# An antibody Fv against bacterial malate dehydrogenase

The binder covers a mostly β-strand surface of a bacterial malate dehydrogenase sequence, where exposed leucines and aromatic rings lie among polar and charged side chains. Structures and binding effects alike are computed predictions, not measurements.

Target sequence: MAKKALVKLNKQNLSFDNDRGQNLKLLNINPNSMNLDVAIYEKNLFIKNSTIAFAHIPKKLKAKIKPLC

Starting Fv: VH: EVQLQQSGAELVKPGASVKLSCKASGYTSTDYLMYWVKQRPGQGPEWIGEIHVGKGVTKFNEKFKSKATLTVDKSSSTAYIQLSSLTSEDSAVYYCSSDDSPPGTVSAFEYWGQGTTLTVSS VL: DVVMTQTPKFLLVSAGDRVTITCKASQSVESFLAWYQQKPGQSPKLLIYYASIRHTGVPDRFTGSGYGTDFTFTISAVQAEDLAVYFCQQYLSYPLTFGGGTKLEIK

Structure prediction before any mutation:
């Protein structure tokens, strides 16, 4: 089974807000693991980078991202 | 294409201060971060801190917080680092660096200036 | 602070050899790891980011892999022009930290 390359998402300008008041901007998805790399912001200030699972993003974004994988 | 041009080499005495510059070209906005890096011979680089060019907001490595001051002149797209109370430990090459990530996001350092050599000699 | 430990510190190899450099993080940096090449007298050059993505224009012989704490950088067939110091860097969280570097020399 061939490994798929990371899919870059940063130019698609996709983001969402979580329950902690943070905005998460989607950077990449790994189609093999279905993990996303995100940048986390609070009050428009960058806090840190992070990796999150595809299952944890809003359904609207899942629908946009899954066909790219 | 983004290019970073740094000021020339400096030879200074202990106890003095010095201000080094980094002029950016090729950006279409001021919505980006400029990083500063110290590298002594034979050692890995050390991140000093960063400044958001448009907003002037800074973040520092705690190790350098009392040593370094970061400023920016956004009209000329020029960032500055001032190093105070210089000692021989401050002798190093100083780089500015930036990236092409989403605005205000920390990412890998894609663009590097040519470096400025600072020599602190008694 | 996340401490990045590189091994080995020095390599002397022949052209055509396979080179492997390891970077270990003191705590997980997930996939947020970059590799740089610094040729003598030059500023660093970004080769790899997100642990495995080659930056634009970087030859295929340079590869990176890993996740979490253990990362590997490989040159599949070393060329004379690859003489440089190589170092890793994490950018998951502040403070941003670099490895100590690996000096590569070719016989």
């Amino acid at each position: 089974m061939a490994k798929k390359a990371l899919v870059k998402l940063n130019k698609q300008n996709l983001s969402f807000d979580n329950d902690r008041g943070q905005n998460l901007k989607l950077l990449n998805i790994n189609p093999n693991s279905m993990n996303l790399d995100v940048a986390i912001y609070e009050k428009n200030l960058f806090i840190k980078n992070s990796t999150i699972a595809f299952a944890h993003i809003p359904k609207k974004l899942k629908a946009k991202i899954k066909p790219l994988c | 294409e983004v290019q970073l041009q740094q000021s020339g080499a400096e030879l200074v005495k202990p106890g003095a201060s010095v201000k080094l510059s980094c002029k950016a070209s090729g950006y279409t906005s001021t919505d980006y971060l400029m990083y500063w890096v110290k590298q002594r011979p034979g050692q890995g680089p050390e991140w000093i801190g960063e400044i958001h060019v448009g907003k002037g907001v800074t973040k520092f490595n705690e190790k350098f917080k009392s040593k370094a001051t970061l400023t920016v002149d956004k009209s000329s797209s020029t960032a500055y680092i001032q190093l105070s109370s210089l000692t021989s430990e401050d002798s190093a090459v100083y780089y500015c660096s930036s990236d092409d990530s989403p605005p205000g996001t920390v990412s890998a350092f894609e663009y590097w200036g040519q470096g400025t050599t600072l020599t602190v000699s008694s | 602070d996340v401490v990045m430990t590189q091994t080995p510190k020095f390599l002397l190899v022949s052209a055509g050899d396979r080179v492997t450099i390891t970077c270990k993080a003191s705590q997980s940096v997930e996939s947020f790891l970059a590799w740089y090449q610094q040729k003598p007298g030059q500023s660093p050059k970004l080769l790899i980011y997100y642990a495995s993505i080659r930056h634009t224009g970087v030859p295929d012989r340079f590869t990176g892999s890993g996740y979490g704490t253990d990362f590997t950088f490989t040159i599949s067939a070393v060329q004379a022009e690859d003489l440089a110091v190589y170092f890793c860097q994490q950018y998951l969280s502040y403070p941003l930290t670099f490895g100590g570097g690996t000096k590569l020399e070719i016989k």

Binder residues carry HC (heavy chain) or LC (light chain), and all others belong to the target. Numbering is sequential along each chain.

At the start, HC CDR3 reaches Lys25, Leu27, Tyr41, Phe46 and Asn49. The LC spans from Leu6 and Lys8 across Leu27, Asn28 and Asp37 to the Asn49–Thr51 stretch. Each step modifies the baseline, the best design so far.

## 1. LC E30D and LC L92S

With LC E30D and LC L92S, the binder is predicted to improve greatly on the starting design. The shorter LC Asp30 in CDR1 still holds the Thr51 backbone, but trades a hydrogen bond to the Thr51 side chain for one to Ser50. In CDR3, LC Ser92 keeps the backbone pairing with Asn49 and replaces leucine's packing with another bond to that backbone. LC Tyr50 also gains a bond to Asn28. Small polar groups seem to suit this stretch, and both substitutions enter the baseline.

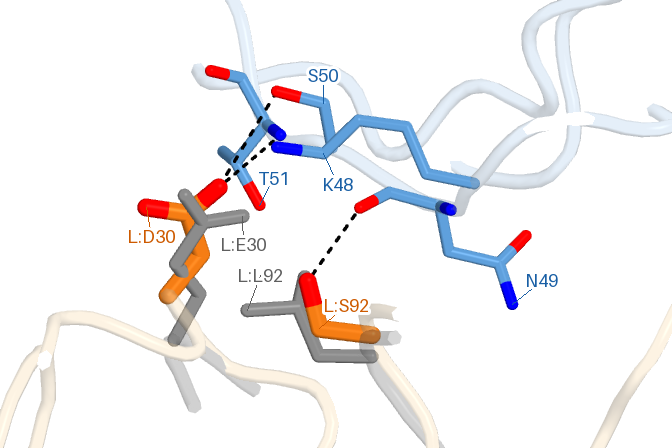
LC E30D and LC L92S beside target Lys48 to Thr51, with old side chains gray, new ones orange and target residues blue. Only one of the repeated predictions is pictured each time, with dashes for its possible hydrogen bonds; the description keeps to bonds found in a majority of the models.

## 2. LC I53L and LC S93T

The LC I53L, LC S93T variant's modelled engagement with the target intensifies. LC Leu53 in CDR2 grazes Leu6 and Lys8, where isoleucine grazed only Leu6. LC Thr93 gives up serine's faint touch on Lys48. Such marginal contacts do not explain the gain, but both substitutions are carried forward.

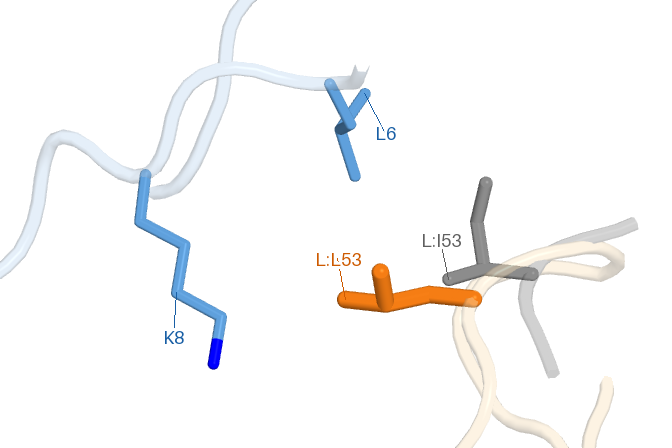
LC I53L near target Leu6 and Lys8.

## 3. LC L53N and LC Y94H

The LC L53N, LC Y94H variant loses much of its predicted affinity. LC Asn53 settles against Leu6, and LC His94 lies on Phe46 as the tyrosine did. However, HC Thr105 leaves Phe46 and LC Tyr49 loses its hydrogen bond to Lys8. More polar groups beside these hydrophobic residues may unsettle their neighbours. The baseline stands.

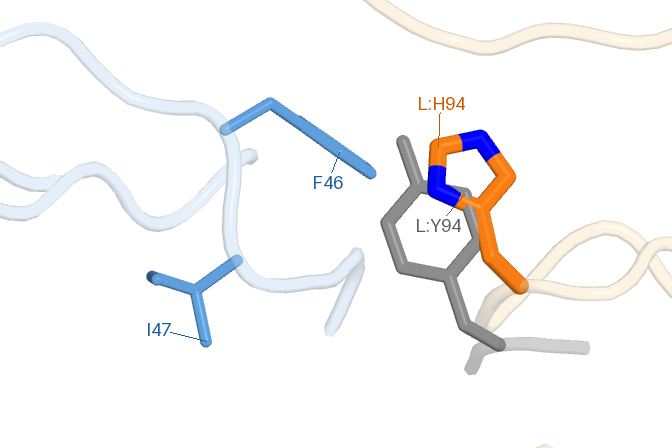
LC Y94H near target Phe46 and Ile47.

## 4. LC F32L and LC Y49D

Checked in silico, LC F32L with LC Y49D looks like a major downgrade, with no reliable placement on the target. In the baseline, LC Phe32 rests on Asp37, Asn49 and Ser50, while framework LC Tyr49 hydrogen-bonds to Lys8. Leucine lacks the broad ring, and aspartate may be too short to reach the lysine despite its complementary charge. Neither is kept.

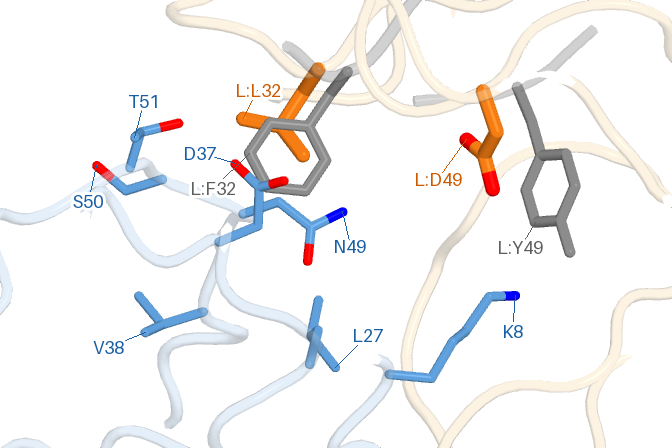
LC F32L and LC Y49D with target Lys8, Leu27, Asp37 and Asn49 to Thr51.

## 5. HC P103K and LC Y91V

HC P103K with LC Y91V is a large predicted regression from the baseline. The backbone bonds survive, from HC Lys103 to Tyr41 and from LC Val91 to Asn49. Although some contacts form elsewhere, HC Pro102 comes off Asn10 and Leu27, and LC Tyr50 off Asp37. The proline and tyrosine may help shape their loops, and both are retained.

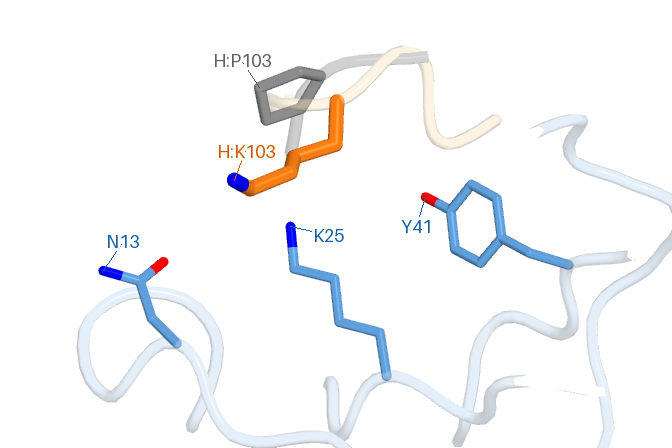
HC P103K near target Asn13, Lys25 and Tyr41.

## 6. HC V106Y and LC F32W

The HC V106Y, LC F32W variant's computed engagement fades sharply, and no trustworthy binding pose emerges. HC Val106 normally packs against Phe46 and bonds to Asn49 through its backbone, while LC Phe32 also lies against Asn49. Enlarging both may overcrowd this part of the interface. The pair is discarded.

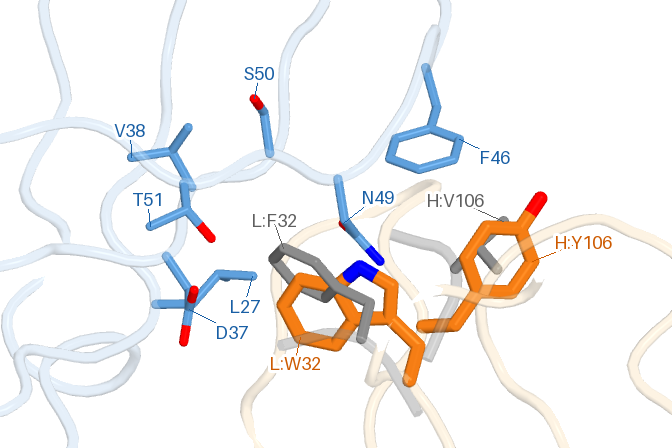
HC V106Y and LC F32W with target Leu27, Asp37, Phe46 and Asn49 to Thr51.

## 7. LC F32Y and LC Y91V

The LC F32Y, LC Y91V variant is expected to lose substantial affinity. Its placement is too uncertain to show what becomes of the ring contacts at LC 32 or the bond from LC 91 to Asn49. LC Y91V also features in step 5, so the new hydroxyl cannot be blamed alone. The baseline is unchanged.

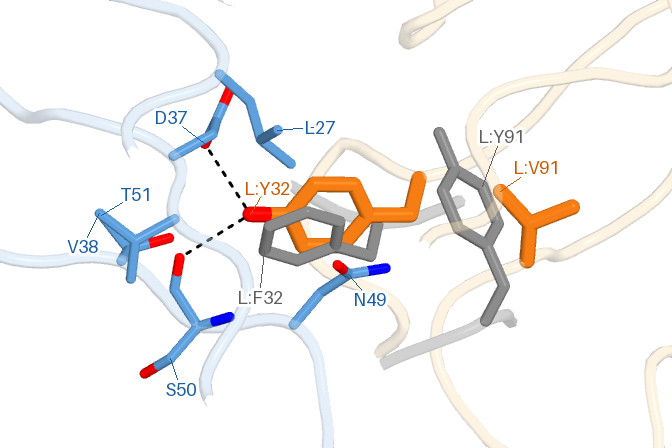
LC F32Y and LC Y91V with target Leu27, Asp37 and Asn49 to Thr51.

## 8. HC T105K and HC V106Y

In silico, HC T105K with HC V106Y looks like a severe downgrade and yields no dependable pose. Baseline HC Thr105 bonds to Tyr41 through both backbone and hydroxyl, and shares Phe46 with HC Val106. A long cation and a bulky ring probably fit poorly where these compact residues sit. Both are dropped.

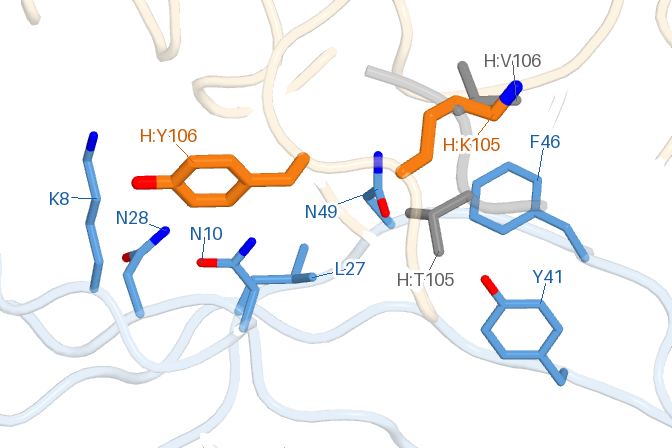
HC T105K and HC V106Y with target residues including Leu27, Tyr41, Phe46 and Asn49.

## 9. HC S101E and HC P102I

HC S101E with HC P102I is a predicted improvement on the baseline. HC Ser101 has no stable contact, whereas glutamate forms a salt bridge with Lys8 and bonds to Asn10 through backbone and side chain. HC Ile102 preserves proline's packing on Asn10 and Leu27. HC Gly104 gains a backbone bond to Tyr41, and LC Phe32 and LC Tyr50 close onto Leu27. Charge pairing and better coverage of Leu27 plausibly both help, and the pair joins the baseline.

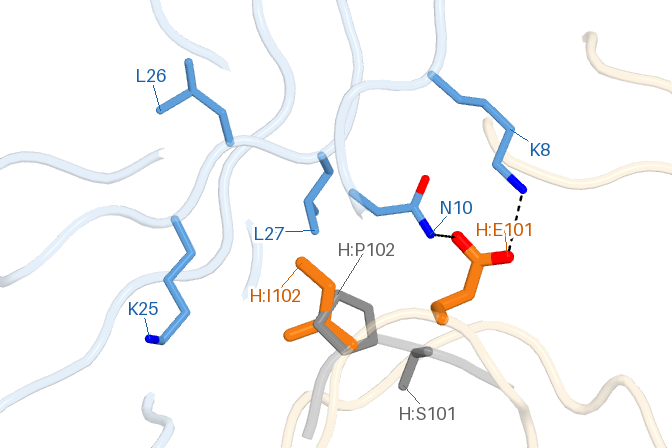
HC S101E and HC P102I with target Lys8, Asn10 and Lys25 to Leu27.

## 10. HC D99N and LC Y94L

The HC D99N, LC Y94L variant's predicted engagement weakens. HC 99 has no lasting target contact as either residue, and LC Leu94 loses tyrosine's packing on Phe46. HC Lys59 gains a bond to the Phe46 backbone, but HC Glu101 loses its Lys8 salt bridge and side-chain bond to Asn10. Neutralizing HC Asp99 may disturb CDR3 indirectly. Neither substitution is adopted.

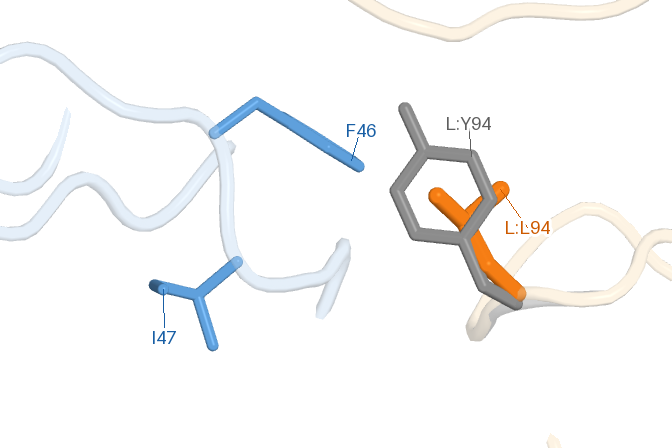
LC Y94L near target Phe46 and Ile47.

## 11. HC V106Q and LC L53F

The HC V106Q, LC L53F variant suffers a large loss of modelled affinity. HC Gln106 retains valine's contacts with Phe46 and Asn49, while LC Phe53 moves from Lys8 to Ala5, Leu6 and Asn30. The LC picks up hydrogen bonds, but HC Gly104 and HC Thr105 lose theirs to Tyr41, which seems the costlier side of the exchange. The baseline remains.

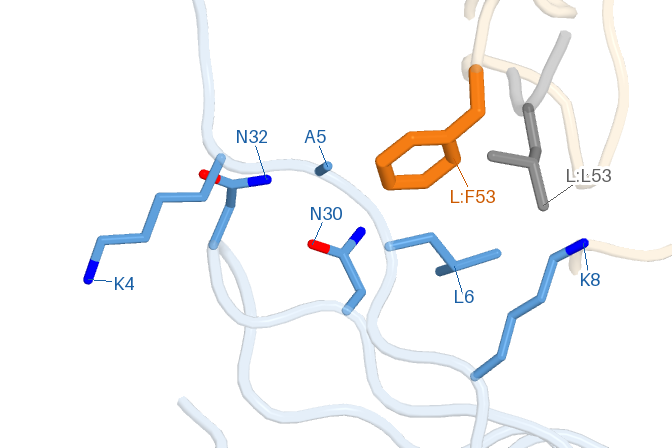
LC L53F among target Lys4 to Leu6, Lys8, Asn30 and Asn32.

## 12. LC Y91F and LC Y94L

Checked computationally, LC Y91F with LC Y94L looks like a wash. LC Phe91 keeps the backbone bond to Asn49, so the hydroxyl appears dispensable. LC Leu94 again leaves Phe46 and HC Glu101 again loses Lys8, but a new salt bridge from HC Asp100 to Lys11 may compensate. This casts suspicion on HC D99N in step 10, without isolating it. The baseline is kept.

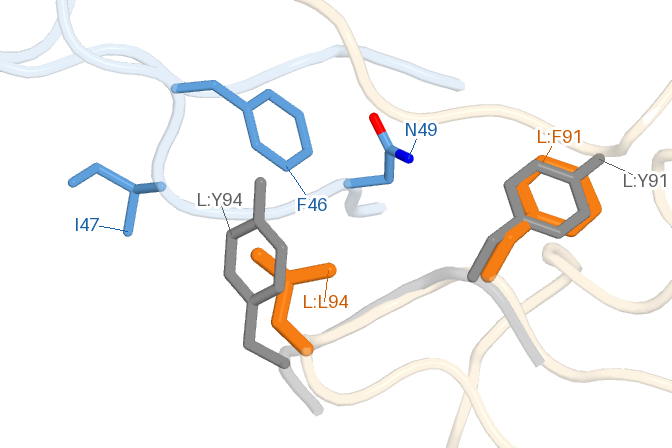
LC Y91F and LC Y94L with target Phe46, Ile47 and Asn49.

## 13. HC T105I and HC V106S

HC T105I with HC V106S is a steep computed regression. HC Ile105 keeps Ala39 and Phe46 and adds Leu27, but loses threonine's hydrogen bonds to Tyr41, and HC Gly104 lets go of Tyr41 too. HC Ser106 maintains valine's contacts. Extra hydrophobic packing apparently cannot replace the polar hold on Tyr41, and the pair is set aside.

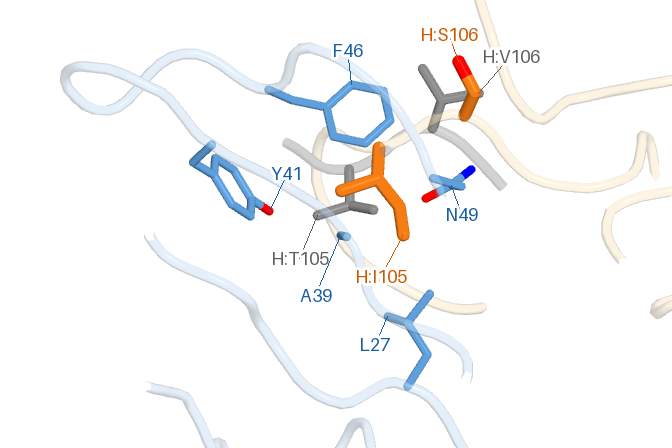
HC T105I and HC V106S with target Leu27, Ala39, Tyr41, Phe46 and Asn49.

## 14. LC Y50N and LC S92V

The LC Y50N, LC S92V variant's engagement is predicted to fade. LC Tyr50 covers Leu6 and Leu27, whereas the smaller asparagine only skims Leu6, Asn28 and Asp37. LC Val92 keeps the backbone pairing with Asn49 but swaps serine's additional bond for packing, reversing part of step 1. LC Tyr49 and LC Leu53 also leave Lys8. Either substitution could be responsible, and neither is kept.

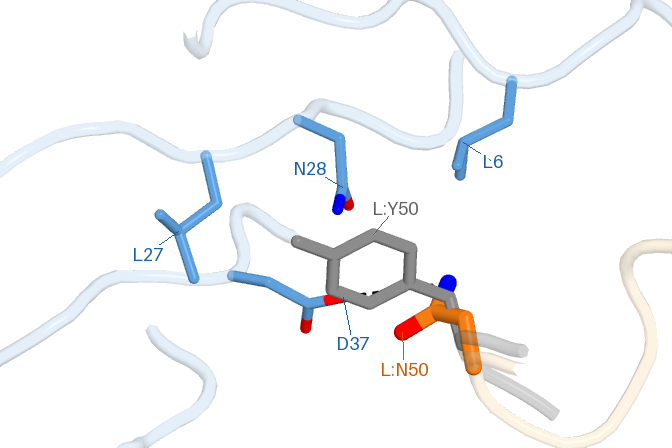
LC Y50N with target Leu6, Leu27, Asn28 and Asp37.

## 15. LC F32L and LC L53E

The LC F32L, LC L53E variant loses a great deal of computed affinity. LC Leu32 reaches Asn49 and Ser50 but not Leu27 or Asp37, suggesting that the ring is needed to span them all. LC Glu53 lies against Leu6 instead of pairing with Lys8. HC Gly104 and HC Thr105 also lose their backbone bonds to Tyr41. The baseline holds.

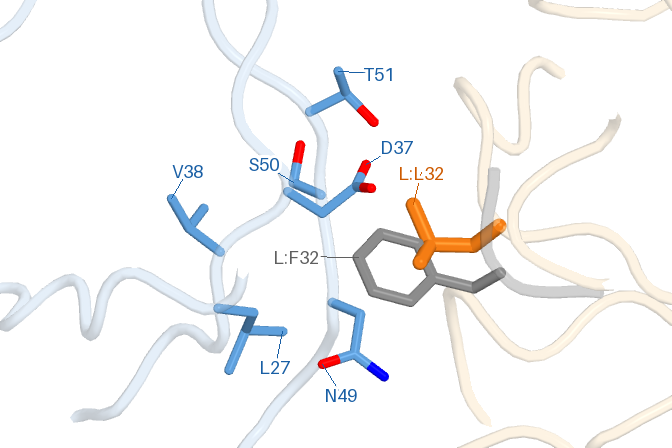
LC F32L with target Leu27, Asp37 and Asn49 to Thr51.

## 16. LC D30K and LC Y94G

In the model, LC D30K with LC Y94G looks like a heavy downgrade, and the binder shifts position. LC Lys30 cannot accept a backbone hydrogen bond as aspartate can, and only brushes Ser50 and Thr51. LC Gly94 exchanges packing on Phe46 for backbone pairing with Ile47. The HC gains contacts around Asn44 to Phe46 but loses side-chain interactions with Lys8 and Asn10. Both substitutions are rejected.

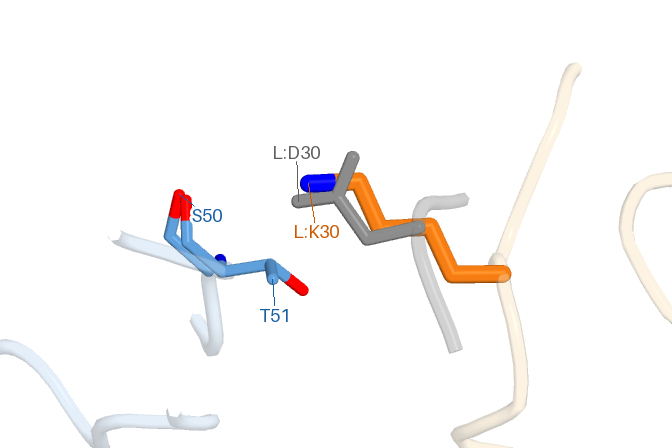
LC D30K beside target Ser50 and Thr51.

## 17. LC F32W and LC Y50F

LC F32W with LC Y50F is a large predicted step back. LC Trp32 retains Leu27, Asp37 and Asn49 but loses Ser50, while LC Phe50 keeps Leu6 and loses Leu27. HC Glu101 forfeits its side-chain bonds to Lys8 and Asn10, and HC Gly104 its bond to Tyr41. The larger ring may displace its neighbours, though the missing hydroxyl could also matter. Neither is carried forward.

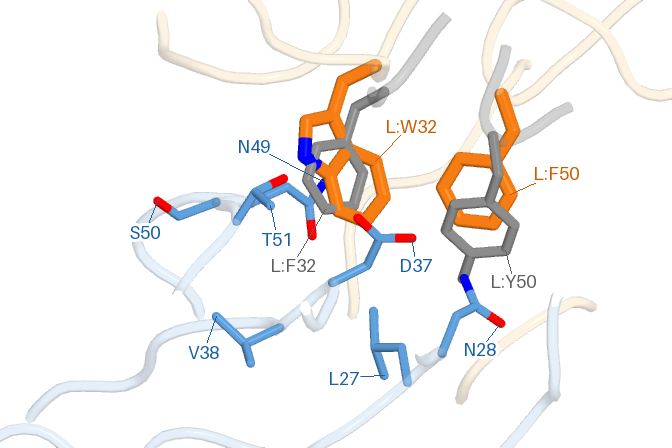
LC F32W and LC Y50F with target Leu27, Asn28, Asp37 and Asn49 to Thr51.

## The resulting design

The best design comes from step 9 and combines HC S101E and P102I with LC E30D, I53L, L92S and S93T. It is predicted to bind far better than the start, with a confidently modelled interface.

Final Fv: VH: EVQLQQSGAELVKPGASVKLSCKASGYTSTDYLMYWVKQRPGQGPEWIGEIHVGKGVTKFNEKFKSKATLTVDKSSSTAYIQLSSLTSEDSAVYYCSSDDEIPGTVSAFEYWGQGTTLTVSS VL: DVVMTQTPKFLLVSAGDRVTITCKASQSVDSFLAWYQQKPGQSPKLLIYYASLRHTGVPDRFTGSGYGTDFTFTISAVQAEDLAVYFCQQYSTYPLTFGGGTKLEIK

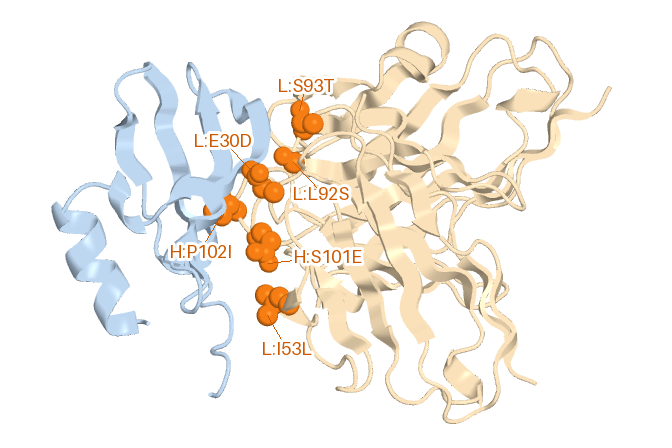
The final complex, with the target pale blue, the binder pale orange and side chains that differ from the start as orange spheres.

## What this target wants

The predictions favor an acid at HC 101 facing Lys8 and Asn10, beside a hydrophobic HC 102 on Leu27. They favor compact HC Thr105 and HC Val106 against Phe46, with HC Gly104 and HC Thr105 hydrogen-bonding to Tyr41. Along Asn49 to Thr51, the preference is for short polar residues, LC Asp30 and LC Ser92. LC Phe32 spans Leu27, Asp37, Asn49 and Ser50, while LC Tyr49, Tyr50 and Leu53 cover Leu6, Lys8 and Leu27. LC 91 appears to want an aromatic ring.

The predictions disfavor resizing LC Phe32, adding bulk at HC 105 or 106, placing a cation at LC 30, and putting polar or aromatic residues at LC 53. Because every substitution comes paired with another, these single-position preferences remain inferences. Above all, the models favor preserving the bonds to Tyr41, since variants that lose them score no benefit overall from new contacts elsewhere.